# Fitting a helical minibinder to an inositol phosphatase surface

The site on inositol-1,4,5-trisphosphate 5-phosphatase 1 from Symbiodiniaceae poses a mixed chemical problem. Aromatic and aliphatic side chains lie beside a charged arginine and a loop with exposed backbone groups. A binder has to cover the nonpolar surface while leaving the polar groups with partners or access to water.

Target sequence: MSVTLSAGLKRGKKFCNESFAWFQNLIRCEDGSEMPATELSNTLIGLYFSASWCPPCQYFVHILAQGYRAIREVHGPQAFEVILVPLDVDEKLWELHMSKMPWLSIPLKNREVIVKLFTAHCITEAPRLMILDSQGTTVVENAWGGDHGFGFGLDPLHAYEKLIEELQKMQRGREENDPIEEEPSDVED

Starting binder, 64 residues: MKKSILKVFDNTESEASKELWKILAEVRSQGSEEEYAKVLELFMDLAEESENLEEAIEKFIEAL

Folding the sequences together gives this model.
């Protein structure tokens, strides 16, 4: 099971189970209020690996913030959440970096959580955006930009809508027994 | 003298951040997840003792 964690008889990667409990508490970037990660109930959740000392991260944060607000305006506040996973050195600069963000953060002091997230996803550059589903399963490994097909680095609202559409098609196909479509021996898909 | 001034105007954070990412990428490509995590933890330990990224990176490279 490479991207989707299916329950059942086979063991998958243990990083993202059905619970966000090991993220511990998150803080709201706007006001510093805390909430347990177990209260996350969003359709999709972005993990945003970033740091205040990272110049490209300064540019991407504006694109993501605009898209975050747009997604939630159009599809509701439960549609999308973002969690900053910071690699900052200076706490004051981290706090200033957060002031541009309308979402949540792993507290900088929660080093065990930060190290675990960086390690599990082999983060070797920033900015990096990953997309998780509501169960914590990775559905997009690198959504920041480039040739990944979903384009969160350019137009997060459009990327969100395309991703939701693709995920819904996958679920409907599984719920409706395999459609009786005759395929030639060559598979085009 | 001109190099000193240019170093201050150069994005020192950008150069230091490139070094950090290069080290992490090399450790990940050559080592295990456990080794990557140890190296990252070392960086974070040294960052807590440092005033800024450049100082943290200098200590980090020296400790490797």
């Amino acid at each position: 099971m490479s991207v989707t964690l299916s329950a059942g008889l086979k063991r998958g990667k243990k990083f993202c189970n059905e619970s966000f409990a090991w993220f511990q508490n998150l803080i709201r970037c706007e006001d510093g209020s805390e909430m347990p990660a177990t209260e996350l109930s969003n359709t999709l959740i972005g993990l945003y690996f970033s740091a205040s000392w990272c110049p490209p991260c300064q540019y991407f944060v504006h694109i993501l913030a605009q898209g975050y607000r747009a997604i939630r305006e159009v599809h509701g506040p439960q549609a999308f959440e973002v969690i900053l996973v910071p690699l900052d050195v200076d706490e004051k600069l981290w706090e200033l970096h957060m002031s541009k963000m309308p979402w949540l953060s792993i507290p900088l002091k929660n080093r065990e959580v930060i190290v675990k997230l960086f390690t599990a996803h082999c983060i070797t550059e920033a900015p990096r955006l990953m997309i998780l589903d509501s169960q914590g399963t990775t559905v997009v490994e690198n959504a920041w930009g480039g040739d990944h097909g979903f384009g969160f680095g350019l137009d997060p609202l459009h990327a969100y809508e395309k991703l939701i559409e693709e995920l819904q098609k996958m679920q409907r196909g599984r719920e409706e027994n395999d459609p009786i479509e005759e395929e030639p021996s060559d598979v085009e898909d | 003298m001109k190099k000193s001034i240019l170093k201050v105007f150069d994005n020192t954070e950008s150069e230091a951040s490139k070094e950090l990412w290069k080290i992490l990428a090399e450790v990940r490509s050559q080592g295990s997840e456990e080794e990557y995590a140890k190296v990252l933890e070392l960086f974070m330990d040294l960052a807590e003792e440092s005033e800024n990224l450049e100082e943290a990176i200098e200590k980090f490279i020296e400790a490797l």

At the start, binder helix 2 lies against target W53 and the loop from C122 to A126. Binder helix 3 meets target L87 and V89 and the helix carrying R111, V115, F118 and T119. Each design is compared with the parent, the best sequence up to that point. All structures and binding effects here are computed, and none is measured.

## 1. E33K

E33K, in binder helix 3, is predicted to improve binding. The original glutamate only grazes target K13 and T119. The lysine rests against target T119 and C122 and hydrogen-bonds to the backbone of A120. Its amine can donate to a backbone carbonyl, which a carboxylate cannot, and this probably explains the gain. K33 is carried forward.

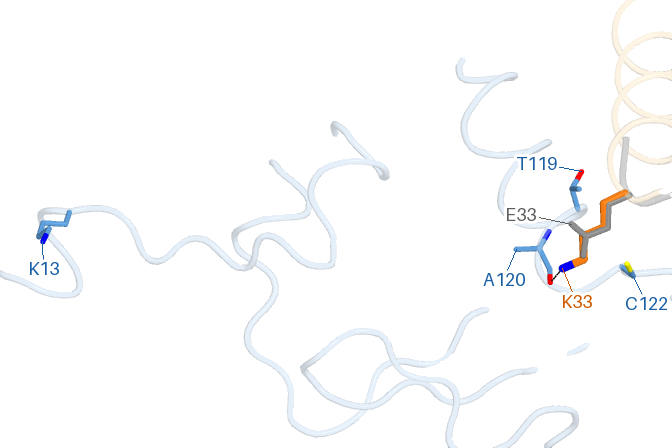
E33K, with the old side chain in gray, the new one in orange, and target K13, T119, A120 and C122 in blue. Here and below, any dashes link polar atoms that lie close in one sampled model; the text follows the consensus of the predictions, so the two can differ.

## 2. E13K and L20A

Combining E13K in a binder loop with L20A in helix 2 gives a much poorer predicted binder. In the parent, E13 has no lasting contact, while L20 leans on target W53. The variant cannot be placed reliably on the target. Alanine may be too short to cover the indole ring, although the charge reversal could also contribute.

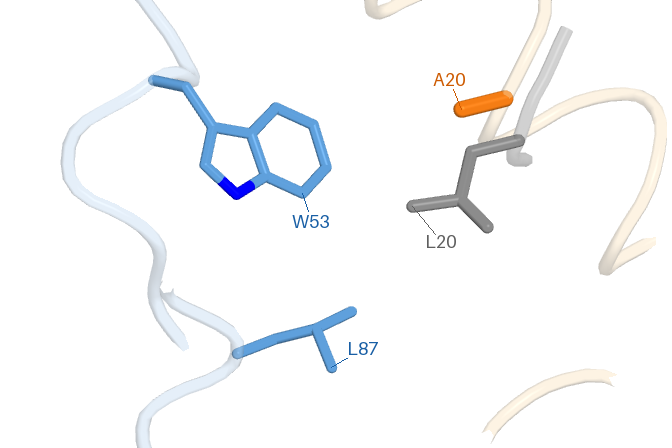
L20A beside target W53 and L87.

## 3. Y36R

With Y36R in helix 3, predicted affinity is far lower. The parent's tyrosine contacts target F118, T119 and C122 and hydrogen-bonds to the backbone of I123. No dependable binding arrangement emerges with arginine. It can also donate hydrogen bonds, but its flexible, charged chain is probably a poor substitute for a ring against this largely nonpolar patch.

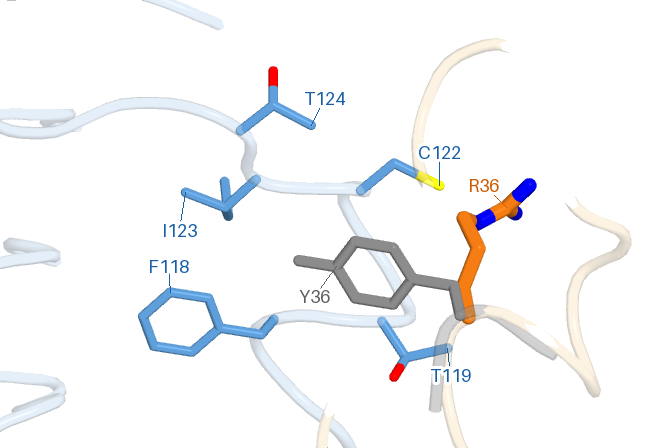
Y36R laid onto the parent's pose, with target F118, T119, C122 and I123.

## 4. E48L and L53Q

E48L in helix 3 and L53Q in helix 4 are together predicted to be severely damaging. Binder E48 forms a salt bridge with target R111 in the parent, and binder L53 touches target W53 and V89. The mutations remove a complementary charge and make a nonpolar contact polar. Either could explain why the modelled complex becomes uncertain.

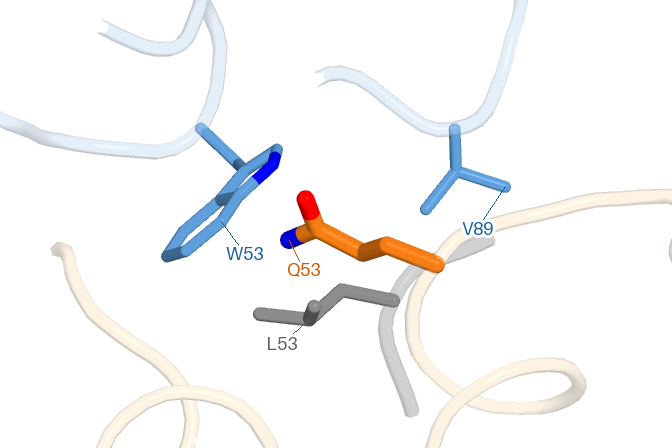
Binder mutation L53Q near target W53 and V89.

## 5. Y36V and A37S

The design carrying Y36V and A37S, neighbours in helix 3, is predicted to bind far more weakly. Its position on the target is unresolved. Valine lacks both the tyrosine's reach toward target F118 and the hydroxyl suited to the I123 backbone. Serine adds polarity where binder A37 meets target T119. Design 3 makes the lost tyrosine the likelier cause, without clearing the serine.

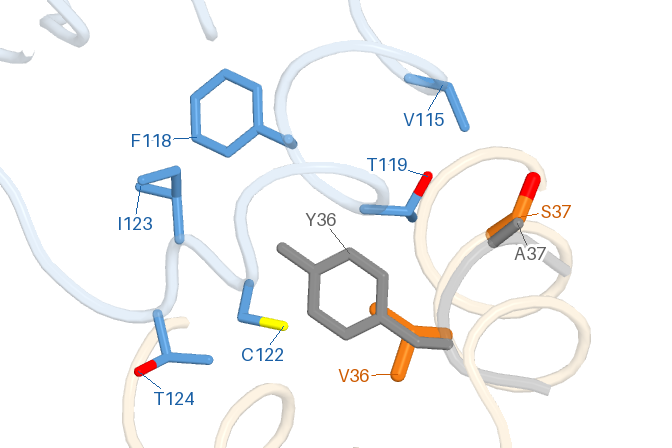
Y36V and A37S with target V115, F118, T119, C122 and I123.

## 6. M44D

M44D, in helix 3, is predicted to impair binding greatly. The methionine lies among target L87, R111 and I114, and the aspartate variant yields no trustworthy complex. An acid might seem a good partner for the arginine, but a short, charged side chain probably loses the nonpolar packing and is costly to strip of water.

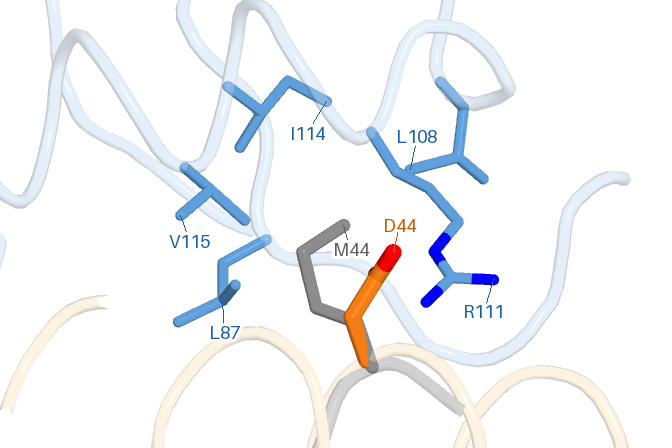
M44D laid onto the parent's pose, among target L87, R111, I114 and V115.

## 7. S4E and E15N

S4E in helix 1 and E15N in helix 2 make a better predicted binder. Neither position holds a persistent target contact before or after. Elsewhere, binder F9 now settles against target P55, P56 and Y59. The mutations may shift how helix 1 sits, but the contacts do not reveal how, or which mutation matters. Both join K33 in the parent.

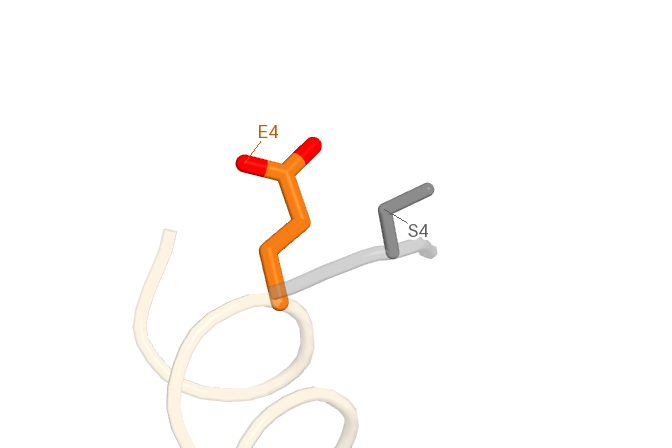
S4E with the old binder laid onto the new pose and no target residue near enough to draw.

## 8. K33M and N52M

Predicted affinity falls sharply with K33M in helix 3 and N52M in a binder loop. The parent's K33 bonds to the backbone of target A120 and touches C122, whereas binder N52 only brushes target V89. The variant has no reliable docked position. Methionine cannot donate the lysine's hydrogen bond, a plausible cause given design 1, though N52M may share the blame.

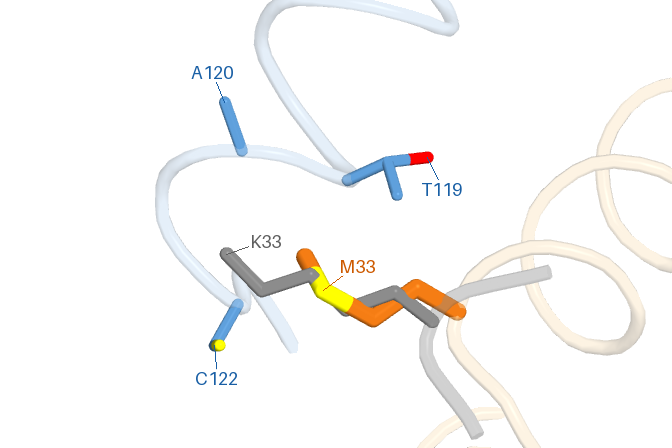
K33M next to target T119, A120 and C122.

## 9. W21L and K59R

W21L in helix 2, paired with K59R in helix 4, is predicted to weaken binding greatly. The tryptophan spans target W53, L87, F118, T124, E125 and A126, while leucine reaches only T124 and E125. Binder position 59 stays out of steady contact.

Binder F9 also loses target P55, P56 and Y59. New contacts, from binder L20 to target L87 and from binder F43 and A56 to target V89, appear unable to compensate. Loss of the broad indole surface is the likeliest cause.

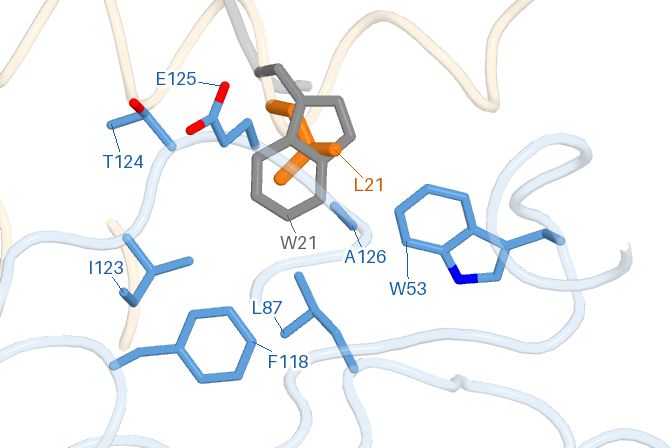
W21L amid target W53, L87, F118, T124, E125 and A126.

## 10. W21L and E48A

W21L together with E48A gives a far poorer predicted binder. Of the tryptophan's partners, leucine keeps only target E125. Binder A48 still touches target R111 but cannot form the salt bridge. Binder L40 and M44 also lose target L87, and binder F9 loses target Y59. Packing and charge pairing suffer together, so their shares cannot be separated.

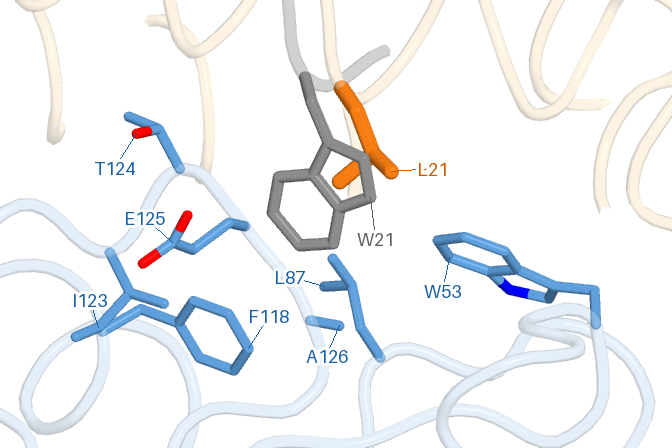
W21L with target W53, L87, F118 and the loop from I123 to A126.

## 11. A25L and L40V

A25L in helix 2 and L40V in helix 3 are predicted to be highly damaging as a pair. In the parent, A25 sits against target T124, and L40 against target L87, V115 and F118. No well-defined complex results. Leucine may crowd the target loop, while valine, shorter and less suited to a helix, may underfill the nonpolar patch.

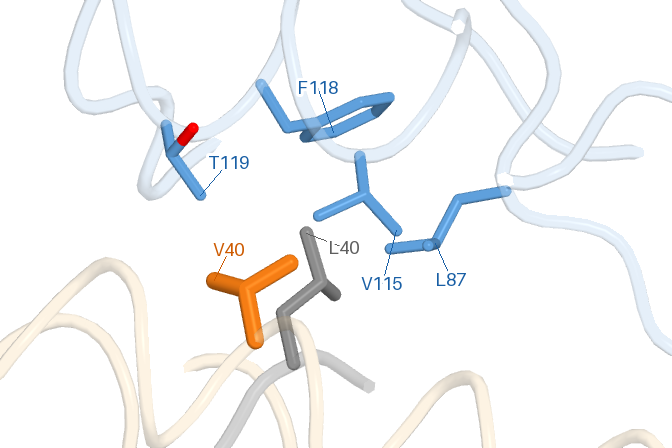
L40V facing target L87, V115, F118 and T119.

## 12. M44L

With M44L alone, the design is predicted to bind more weakly. Leucine keeps target L87 but gives up R111 and I114. Binder F9, F43 and L53 also lose target P55, L87 and V89, respectively. Nonpolar character alone seems insufficient here: methionine's longer, unbranched chain probably reaches surface that neither leucine nor aspartate can cover.

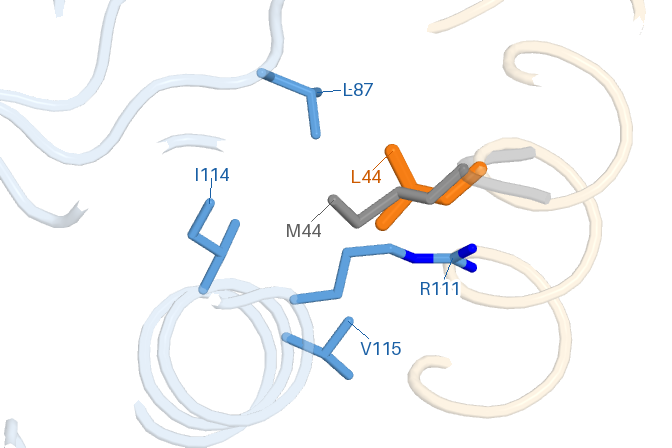
M44L among target L87, R111, I114 and V115.

## 13. R28K and I57V

R28K in helix 2 and I57V in helix 4 are jointly predicted to be advantageous. Lysine touches target C122 and T124, as arginine does, and binder position 57 has no stable target contact with either side chain. Its neighbour A56 gains contact with target V89. A small adjustment of helix 4 is possible, but neither mutation can be credited alone. Both are carried forward.

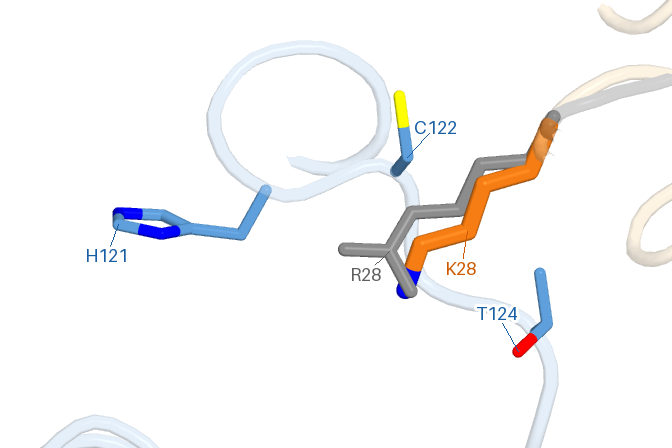
R28K alongside target H121, C122 and T124.

## 14. L20F and W21L

Predicted affinity is lower with L20F and W21L, adjacent in helix 2. Binder F20 keeps target W53 and adds L87, while binder L21 retains only target E125. Binder F43 loses target L87. The phenyl ring may cover some of the surface that tryptophan vacates, but it does not replace the contacts with target F118, T124 and A126.

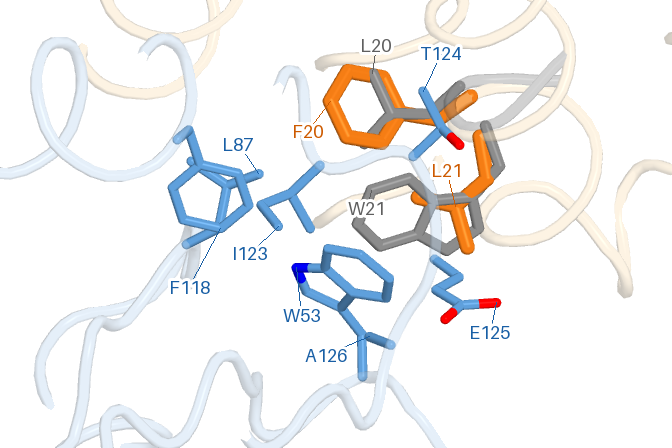
L20F and W21L with target W53, L87, F118, T124 and E125.

## 15. W21L and L53P

The combination of W21L and L53P is predicted to impair binding severely. Both binder positions touch target W53 in the parent, and the variant finds no convincing placement. Besides the missing indole, proline removes a backbone hydrogen-bond donor and may distort the start of helix 4 or leave target W53 and V89 less covered.

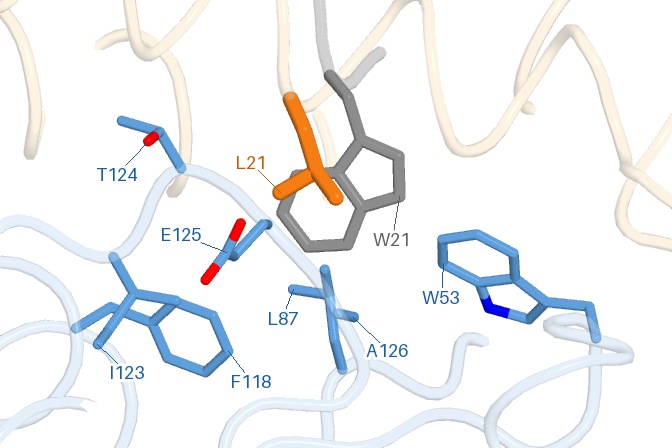
W21L near target W53, L87, F118, E125 and A126.

## 16. W21L and M44L

Pairing W21L with M44L yields a poorer predicted binder. Binder L21 holds only target E125, and binder L44 merely skims target L87, R111 and V115. Binder Y36 loses its packing against target I123, and binder F43 loses target L87. A backbone hydrogen bond gained between binder E41 and target R111 apparently does not offset the thinner packing. The parent is kept.

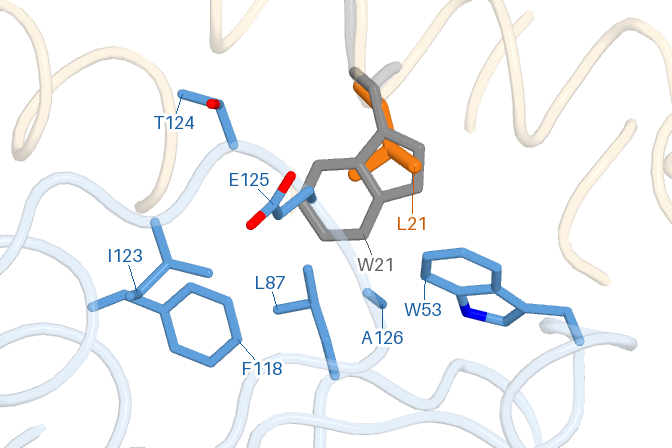
W21L shown against target W53, L87, F118, T124 and E125.

## The resulting binder

Design 13 is the best overall and a far better predicted binder than the start. It carries S4E, E15N, R28K, E33K and I57V, and its interface is modelled with confidence.

Final sequence: MKKEILKVFDNTESNASKELWKILAEVKSQGSKEEYAKVLELFMDLAEESENLEEAVEKFIEAL

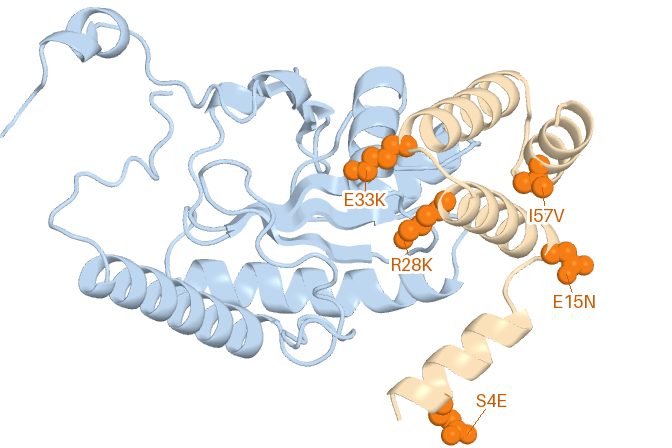
The final complex, with the target in pale blue, the binder in pale orange, and side chains that differ from the start as orange spheres.

## What this target wants from a binder

The predictions favor a nonpolar centre with closely fitted side chains. Single mutations give the clearest evidence: tyrosine at binder position 36 covers target F118 and bonds to the I123 backbone, and methionine at binder position 44 reaches target L87, R111 and I114. Binder W21 bridges target W53, L87, F118 and the T124 loop. Every design with leucine there is predicted to bind more weakly, although each has a second mutation.

Around this centre, the predictions favor lysine at binder position 33 as a donor to the backbone of target A120. Paired mutations suggest, less firmly, keeping an acid at binder position 48 for target R111, leucines at binder positions 20, 40 and 53, and a small residue at 25. In the final model, helix 1 extends the interface, with binder F9 on target P55, P56 and Y59, binder I5 on target Y59, and binder L6 on target W144.

The changes to avoid, by these predictions, are putting charge into the nonpolar centre, shrinking its aromatic residues, and treating leucine as interchangeable with methionine. The predicted gains come from mutations at the rim or away from the interface that leave the central side chains in place.